# Nanobody mutations against a choline kinase N-terminal domain-containing protein

The target was a choline kinase N-terminal domain-containing protein from fabids: MSRDYEYASYNPVAYDLANHFCEMVANYHSETPHVLDYSNYPGLEERQRFVRIYLSSAGYQPSDADVDELVDKSEKYTLANHLFWGLWGIISGYVNKIDFDYVEYARQRFQQYWLRKPALLGDKAKMAL

The starting nanobody, numbered sequentially along the chain, was: QVQLVESGGGLVRPGGSLRLSCAASGSISSFQVLGWYRQAPGKQRELVARIFSNRYTAYADSVKGRFTISRDNAKNAVYLQMNSLKPEDTAVYYCNAVKASLGIREYWGQGTQVTVSS

The predicted pose of the binder on its target:
Amino acid sequence: MSRDYEYASYNPVAYDLANHFCEMVANYHSETPHVLDYSNYPGLEERQRFVRIYLSSAGYQPSDADVDELVDKSEKYTLANHLFWGLWGIISGYVNKIDFDYVEYARQRFQQYWLRKPALLGDKAKMAL
Amino acid sequence: QVQLVESGGGLVRPGGSLRLSCAASGSISSFQVLGWYRQAPGKQRELVARIFSNRYTAYADSVKGRFTISRDNAKNAVYLQMNSLKPEDTAVYYCNAVKASLGIREYWGQGTQVTVSS
Repeated sequence: MSRDYEYASYNPVAYDLANHFCEMVANYHSETPHVLDYSNYPGLEERQRFVRIYLSSAGYQPSDADVDELVDKSEKYTLANHLFWGLWGIISGYVNKIDFDYVEYARQRFQQYWLRKPALLGDKAKMAL
Repeated sequence: QVQLVESGGGLVRPGGSLRLSCAASGSISSFQVLGWYRQAPGKQRELVARIFSNRYTAYADSVKGRFTISRDNAKNAVYLQMNSLKPEDTAVYYCNAVKASLGIREYWGQGTQVTVSS
């Protein structure tokens, strides 16, 4: 089975990893439960380590290049992750009546989308000329 | 695919307690939001409680102080401890899980009946 073939066409693994890494900012902050702490977002070496273990557990023998490629793809998918959870927060704040500040949660997710987008998509491609 | 199966419902007198369980066929550690909804006959389904991945919990006003949601990632289970039950808590209770998977995916159990009656 070729994992390169699956990476090229559609990569649900990269999206799942993006969600996992973004999830790590959701911390045990009991007084401000809707607040996300992005200082807890894993650094490059931590993300590389996680991806290597993940691929090895799935039966692959990943090279450093394989790991770096999946890490890079997962970072780009964080943009979609922030957008979808941000929209979920807006909708939830409109329709659900529980004690959670969905609007502030959504604001934080959209803020990350806008902060990260240039480095992940726009500036690299546009700055190349 | 994740399958969610509720259990622990039944008949209980007012003031009594029940503990609902929701077993997942896969790992629940990847879900950002787990929760319980309920639907009484002839009424719209309503959110009762949610537990987030950071273990923050949130409740509807009608159950706050009486119900407690919890999760056990090792057992792939979500629980709803229901104390001081009232007749108006009578409903089918549904387990719900929310996950990012190319968008937002919701998963629902088939429900368990809770009846609070004299």

All structures and binding outcomes here are computational predictions, and none has been measured.

1. The Ser53Arg/Tyr56Phe mutant, altered in CDR2, was a better predicted binder than the starting nanobody and became the incumbent. The starting design could not be placed reliably on the target. Now Arg53 formed a salt bridge with the target's helical Glu23, while Phe56 lay against target loop residues Pro33 and Phe100. A charge pair and a nonpolar contact plausibly anchored the loop together, though their contributions could not be separated.

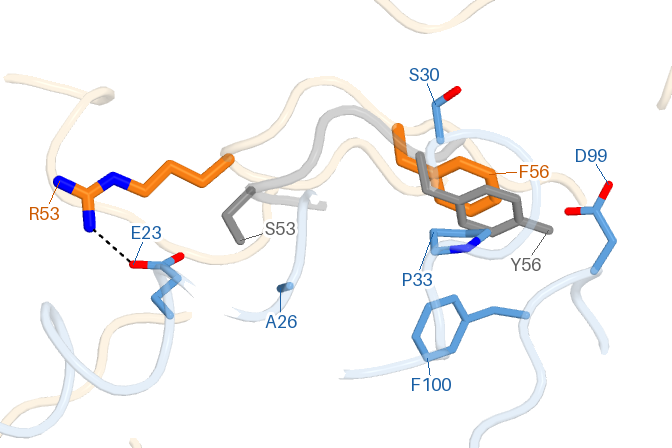
Tyr56Phe and Ser53Arg are shown with target Glu23, Pro33 and Phe100; in the close-ups, old side chains are gray, new ones orange and target residues blue. Here and below, any dashes link polar atoms that lie close in one sampled model; the text goes by what most predictions agree on, which may be fewer bonds.

2. Arg50Tyr in CDR2 with Gly103Trp in CDR3 was predicted to impair binding severely. In the incumbent, Arg50 touched target Ile98 and hydrogen-bonded to target Tyr102, while Gly103 just grazed target Tyr15 and Phe84. The mutant had no convincing binding mode, perhaps because one or both new rings lacked room.

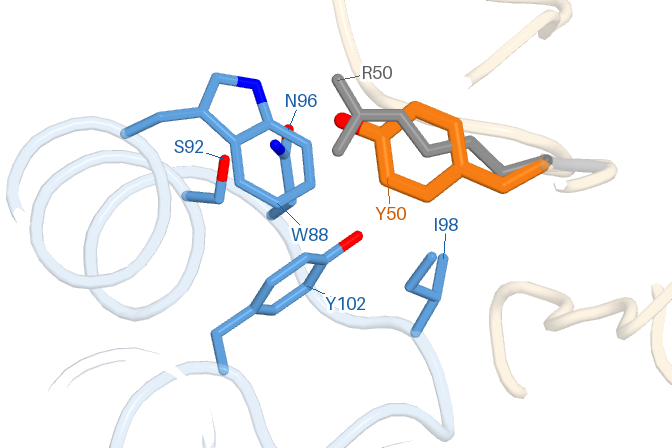
Arg50Tyr is overlaid on the earlier design's pose, with target Trp88, Ile98 and Tyr102.

3. Ala100Leu with Gly103Asp, both in CDR3, was expected to hurt badly. Ala100 had rested against Asn19 and Trp85 on the target's helices, and the mutant could no longer be docked with confidence. Leucine may have overfilled that space, or aspartate may have been unwelcome near the target aromatics flanking Gly103.

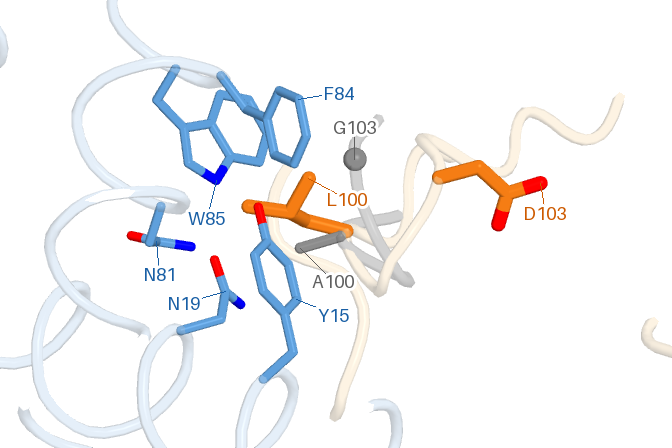
Ala100Leu and Gly103Asp are shown with target Tyr15, Asn19, Phe84 and Trp85.

4. Phe52Gly in CDR2 with Ala100Ser was predicted to be strongly deleterious, leaving the orientation of the nanobody uncertain. The first mutation removed a ring that had met target Phe100, and the second made a small side chain polar where it had touched target Asn19 and Trp85. Either could have weakened the nonpolar fit.

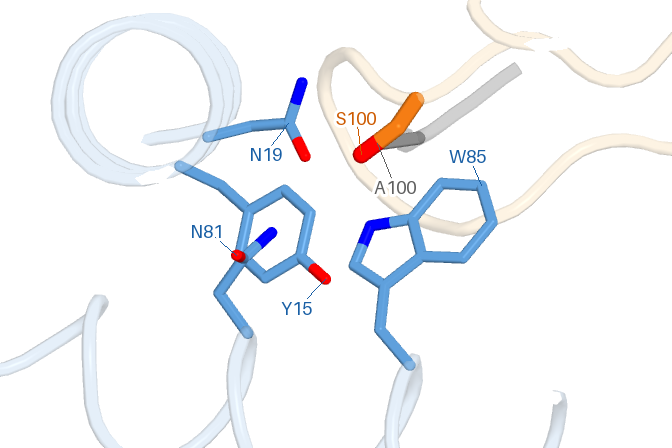
Ala100Ser is superimposed on the earlier design's pose, with target Asn19 and Trp85.

5. Arg50Ile with Thr57Tyr was predicted to be neutral, so the incumbent stayed. Ile50 kept the contact with target Ile98 but could not hydrogen-bond to target Tyr102, and CDR2 residue 57 made no persistent contact before or after. Binder Tyr59 lost a backbone hydrogen bond to target Asp99, while Phe52 gained target Trp88 and Tyr105, and Arg53 gained target Tyr28. Gains and losses may have cancelled.

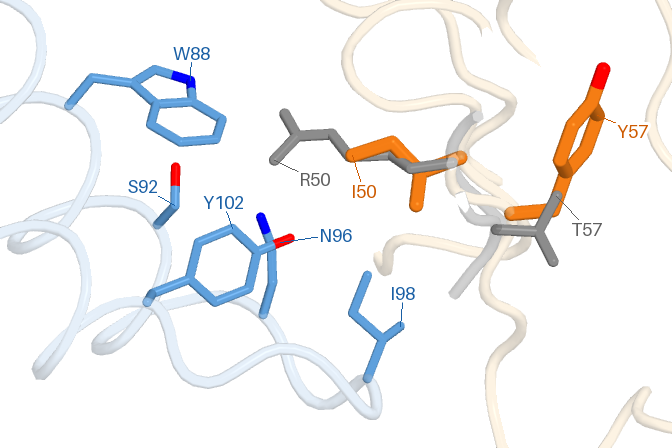
Arg50Ile and Thr57Tyr are shown with target Trp88, Ile98 and Tyr102.

6. Arg50Glu with Leu102Pro gave a much better predicted binder, which became the incumbent. Glu50 kept the contact with target Ile98 and the hydrogen bond to target Tyr102, and also lay against that tyrosine. In CDR3, Pro102 met target Tyr10, whereas leucine had met target Pro12. Binder Gln32 gained a hydrogen bond to target Asn19, Phe56 reached target Tyr28, and Ile104 reached target Trp88. Glutamate is a good acceptor for a tyrosine hydroxyl, and proline may have stiffened CDR3, but neither was tested alone.

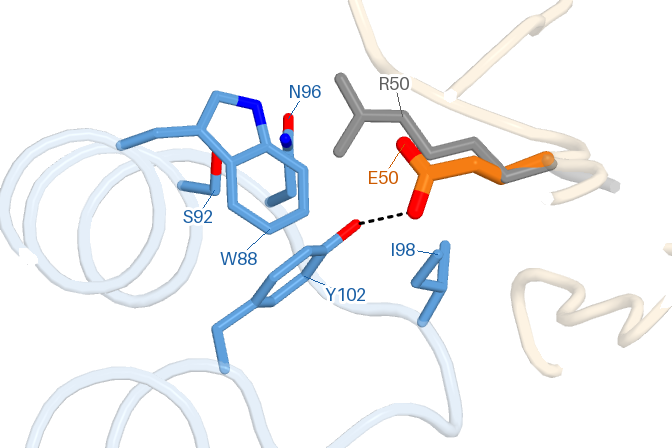
Arg50Glu is shown with target Trp88, Ile98 and Tyr102.

7. Asn54Arg in CDR2 with Arg105Thr in CDR3 was predicted to impair binding. Asn54 had leaned on target Tyr28, but Arg54 found no lasting partner, and residue 105 had none in either form. Binder Phe52 and Arg53 gained contacts with target Tyr105. However, Arg53 also came close to target Arg109, a potentially repulsive pairing, and Gln32 lost its hydrogen bond to target Asn19.

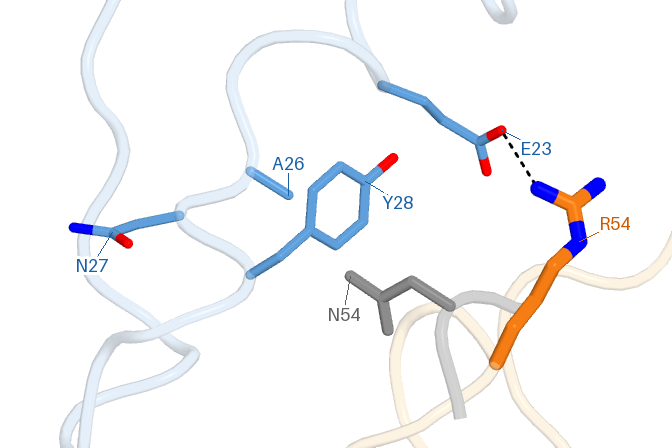
Asn54Arg is shown with target Glu23, Ala26, Asn27 and Tyr28.

8. Glu50Asp with Ser101Thr, though chemically conservative, made a far poorer predicted binder. Asp50 still touched target Ile98 and hydrogen-bonded to target Tyr102, but no longer nestled against the tyrosine. CDR3 residue 101 kept its backbone hydrogen bond to target Tyr15. Farther away, Gln32 lost target Asn19 and Glu23, and Phe56 lost target Tyr28. The shorter acid or the branched threonine may have nudged the nanobody out of register.

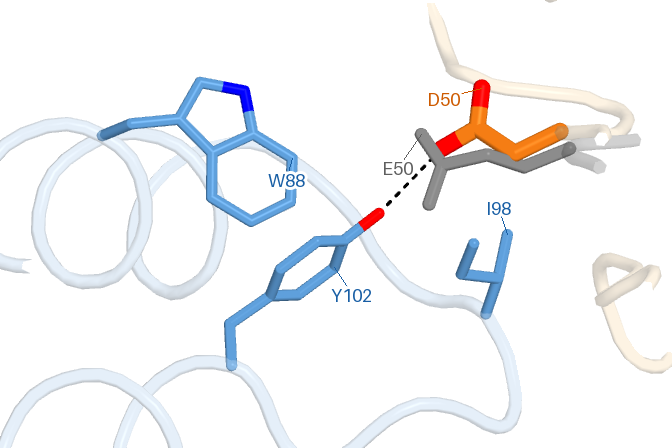
Glu50Asp is shown with target Trp88, Ile98 and Tyr102.

9. Tyr59Leu in CDR2 with Gly103Asn was expected to hurt considerably. Leu59 retained the hydrogen bonds to target Asp99, which used the binder's main chain, but Asn103 lost glycine's glancing contact with target Tyr15 and Phe84. The nanobody shifted, bringing Ala100 against target Phe84 and Ser101 against target Tyr15 and Asp16. Those gains apparently did not make up for Gln32 leaving target Asn19 and Glu23, and Val98 leaving target Trp85.

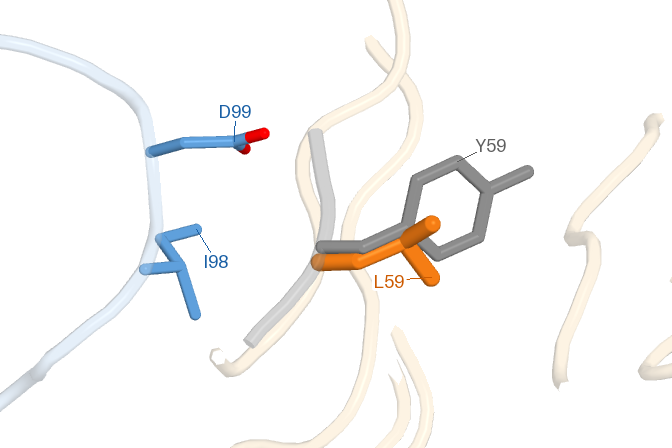
Tyr59Leu is shown with target Ile98 and Asp99.

10. Arg53His with Phe56Trp was predicted to be highly deleterious, and no dependable complex emerged. Histidine is shorter than arginine and mostly uncharged, so it was a poor candidate to maintain the salt bridge with target Glu23. Tryptophan may also have been too large for the spot Phe56 occupied against target Tyr28 and Pro33.

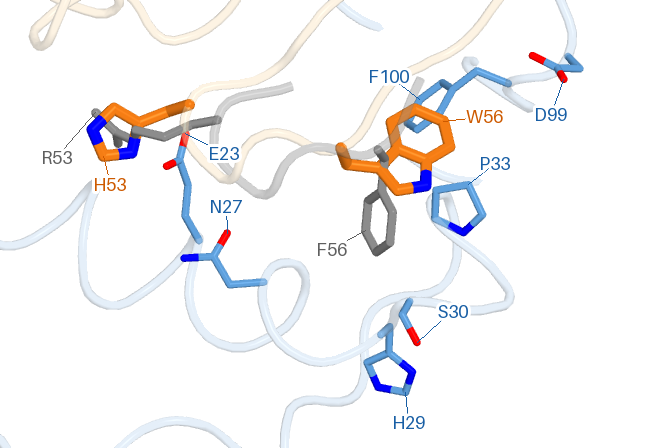
Phe56Trp and Arg53His are shown with target Glu23, Pro33 and Phe100.

11. The Asn54Arg/Pro102Leu mutant was a poorer predicted binder. Arg54 again gave up target Tyr28 without finding a replacement. Leu102 extended proline's contact with target Tyr10 to target Tyr15 and Tyr77, while Phe52 gained target Tyr105 and Arg53 gained target Tyr28. Yet Gln32 lost target Asn19 and Glu23, and Ile104 lost target Trp88, suggesting that the added contacts came at the expense of more useful ones.

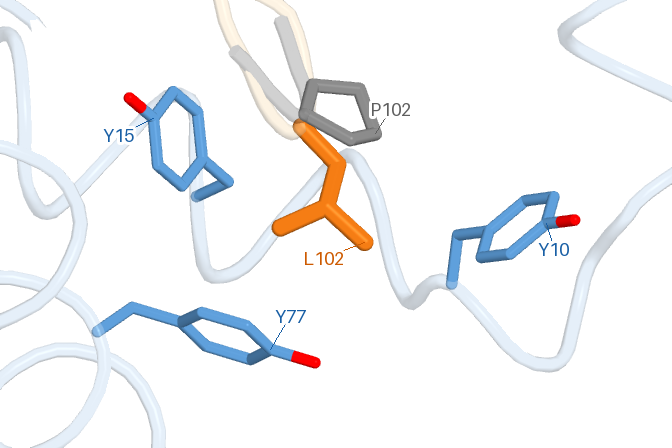
Pro102Leu is shown with target Tyr10, Tyr15 and Tyr77.

12. Ala58Val, Tyr59Arg and Pro102Val together were predicted to impair binding greatly. In the incumbent, CDR2 residue Ala58 sat against target Ile98 and Asp99, Tyr59 bonded to that aspartate through its backbone, and Pro102 touched target Tyr10. The mutant's placement was unresolved. Valine may have crowded the close approach to the target loop, but any of the mutations could have been responsible.

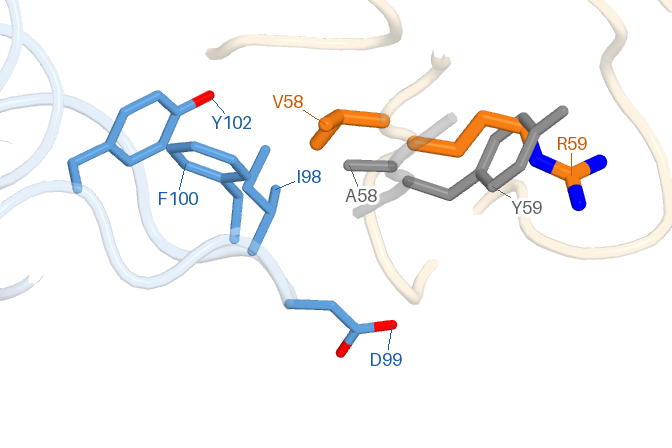
Ala58Val and Tyr59Arg are shown with target Ile98, Asp99 and Phe100.

13. Pro102Tyr with Gly103Arg was expected to hurt. The binder's new tyrosine met target Pro12 and Tyr15 instead of target Tyr10, while Arg103 had no consistent contact. Binder Ala100 exchanged target Asn19 for Phe84, and Ile104 came away from target Trp85 and Trp88. Replacing both proline and glycine may have reshaped CDR3 enough to lift it off the tryptophans.

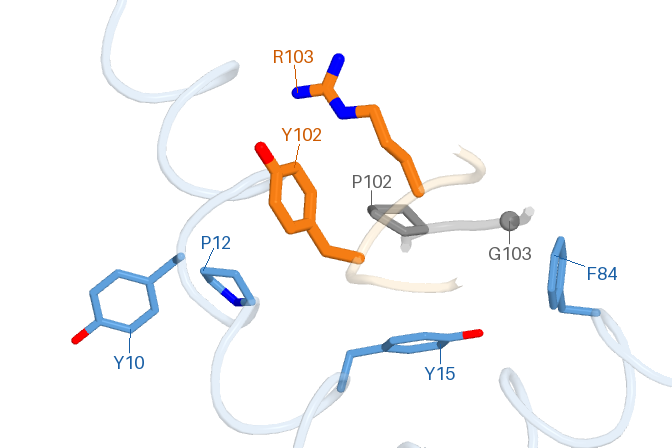
Pro102Tyr and Gly103Arg are shown with target Tyr10, Pro12, Tyr15 and Phe84.

14. Phe52Leu with Asn54Phe yielded a much poorer predicted binder, with no well-defined position on the target. Phe52 had touched both target Trp88 and Phe100, and Asn54 had touched target Tyr28. Leucine, like glycine earlier, may have failed to replace the broad aromatic surface at 52, although the new ring at 54 could equally have interfered.

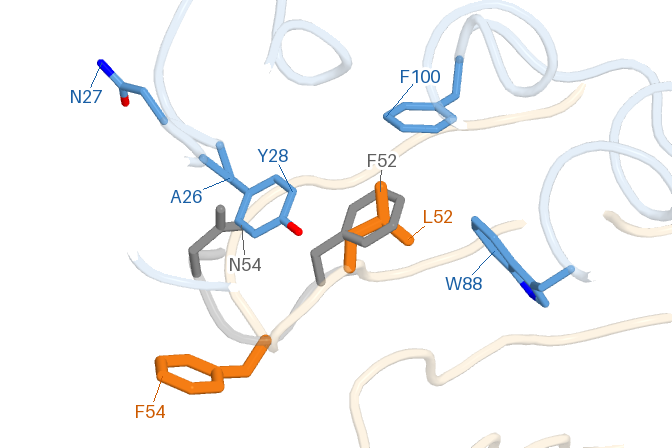
Phe52Leu and Asn54Phe are shown with target Tyr28, Trp88 and Phe100.

15. Gln32Ser in CDR1 with Phe56Ser was predicted to be severely deleterious. Gln32 had hydrogen-bonded to target Asn19 and lain against target Glu23 and Trp85, while Phe56 covered target Tyr28 and Pro33. Serine probably lacked the reach for the first role and the nonpolar surface for the second, and the mutant could not be positioned reliably.

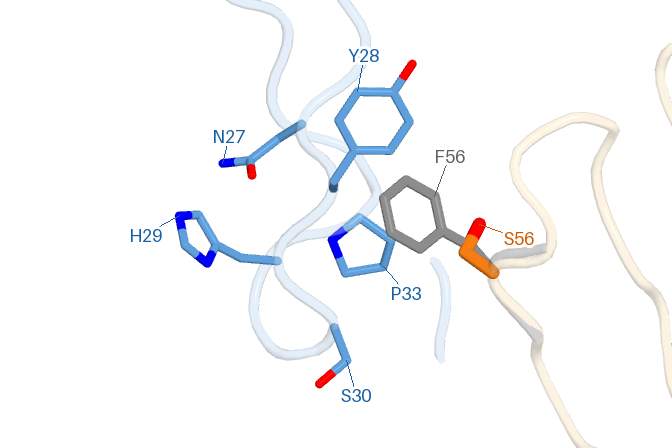
Phe56Ser is laid onto the earlier design's pose, with target Tyr28 and Pro33.

16. Asn54Arg, Arg55Gly and Arg105Thr together were predicted to improve binding, and this mutant became the incumbent. Arg54 now hydrogen-bonded to the backbone of target Glu23 and Ala26 and lay against target Glu23 and Tyr28. Thr105, Val98 and Ala100 all gained target Phe84, though Ala100 lost target Asn19 and Ile104 lost target Phe84 and Trp85. Only Arg55Gly distinguished this from mutant 7, so it made the difference in this background, despite residue 55 having no regular target contact in either form. Glycine may have let CDR2 bend to seat Arg54, or relieved repulsion within a run of arginines.

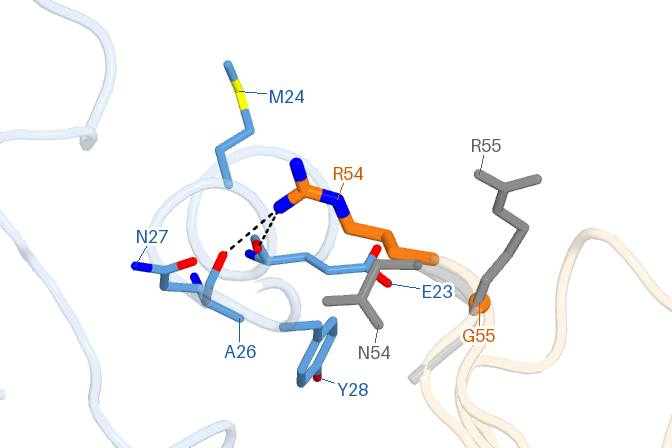
Asn54Arg and Arg55Gly are shown with target Glu23, Ala26 and Tyr28.

17. Val33Trp in CDR1 with Tyr59Arg was expected to hurt greatly, and the model gave no trustworthy arrangement. Val33 had fitted against target Trp85 and Trp88, where an indole may have been too bulky. Tyr59 by now only brushed target Ile98 and Asp99, but arginine there had also featured in mutant 12, so it could not be cleared of blame.

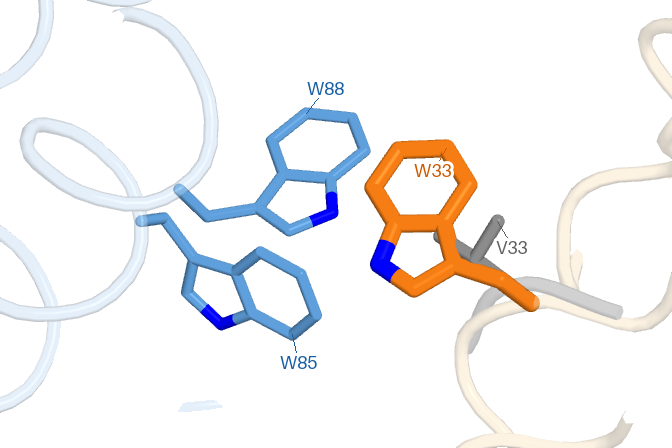
Val33Trp is shown with target Trp85 and Trp88.

18. Phe56Tyr with Pro102Asn was predicted to impair binding. Tyr56 kept target Pro33 and Phe100 and added a hydrogen bond to the backbone of target Asp99, but lost target Tyr28. Asn102 only skimmed target Tyr15, on which proline had come to rest. Ala100 and Ile104 recovered their earlier contacts, while Gln32 lost its bond to target Asn19, Arg54 no longer lay against target Glu23, and Val98 left target Phe84. The new hydrogen bond apparently did not offset these losses.

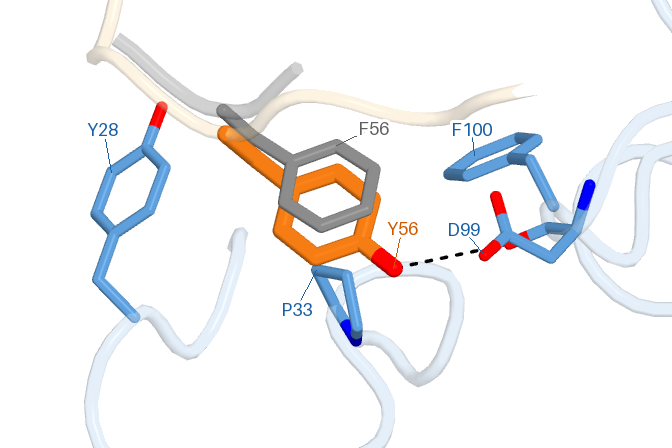
Phe56Tyr is shown with target Tyr28, Pro33, Asp99 and Phe100.

The best design overall was mutant 16, carrying Arg50Glu, Ser53Arg, Asn54Arg, Arg55Gly, Tyr56Phe, Leu102Pro and Arg105Thr. It was a far better predicted binder than the start, although confidence in its interface was only moderate.

Its sequence was: QVQLVESGGGLVRPGGSLRLSCAASGSISSFQVLGWYRQAPGKQRELVAEIFRRGFTAYADSVKGRFTISRDNAKNAVYLQMNSLKPEDTAVYYCNAVKASPGITEYWGQGTQVTVSS

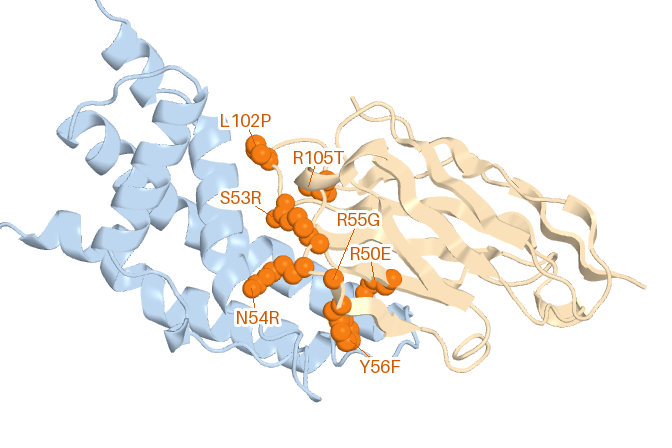
The final complex is shown with the target pale blue, the binder pale orange and side chains that differ from the start as orange spheres.

The predictions favored compact side chains against the target's helical aromatics: binder Val33 on Trp85 and Trp88, Val98 and Ala100 on Phe84 and Trp85, Thr105 on Phe84, and Pro102 on Tyr15. The target's loops suited larger nonpolar groups, with binder Phe52 and Phe56 covering Tyr28 and Phe100, and binder Leu47 and Ala58 meeting Ile98.

Around this core, the models favored polar side chains with enough reach: binder Gln32 to target Asn19, Glu50 to target Tyr102, Arg53 to target Glu23, and framework Lys64 in a salt bridge to target Asp99. Arg54 reached the target backbone only when accompanied by Gly55.

The predictions argued against adding bulk at binder positions 33, 58 and 100, shortening Gln32, Glu50 or Arg53, and replacing Phe52, Phe56, Tyr59, Pro102 or Gly103. These cautions all came from combined mutations, so each is provisional. Gln32's hydrogen bond to target Asn19 looked especially worth preserving, since every mutant that lost it was a poorer predicted binder.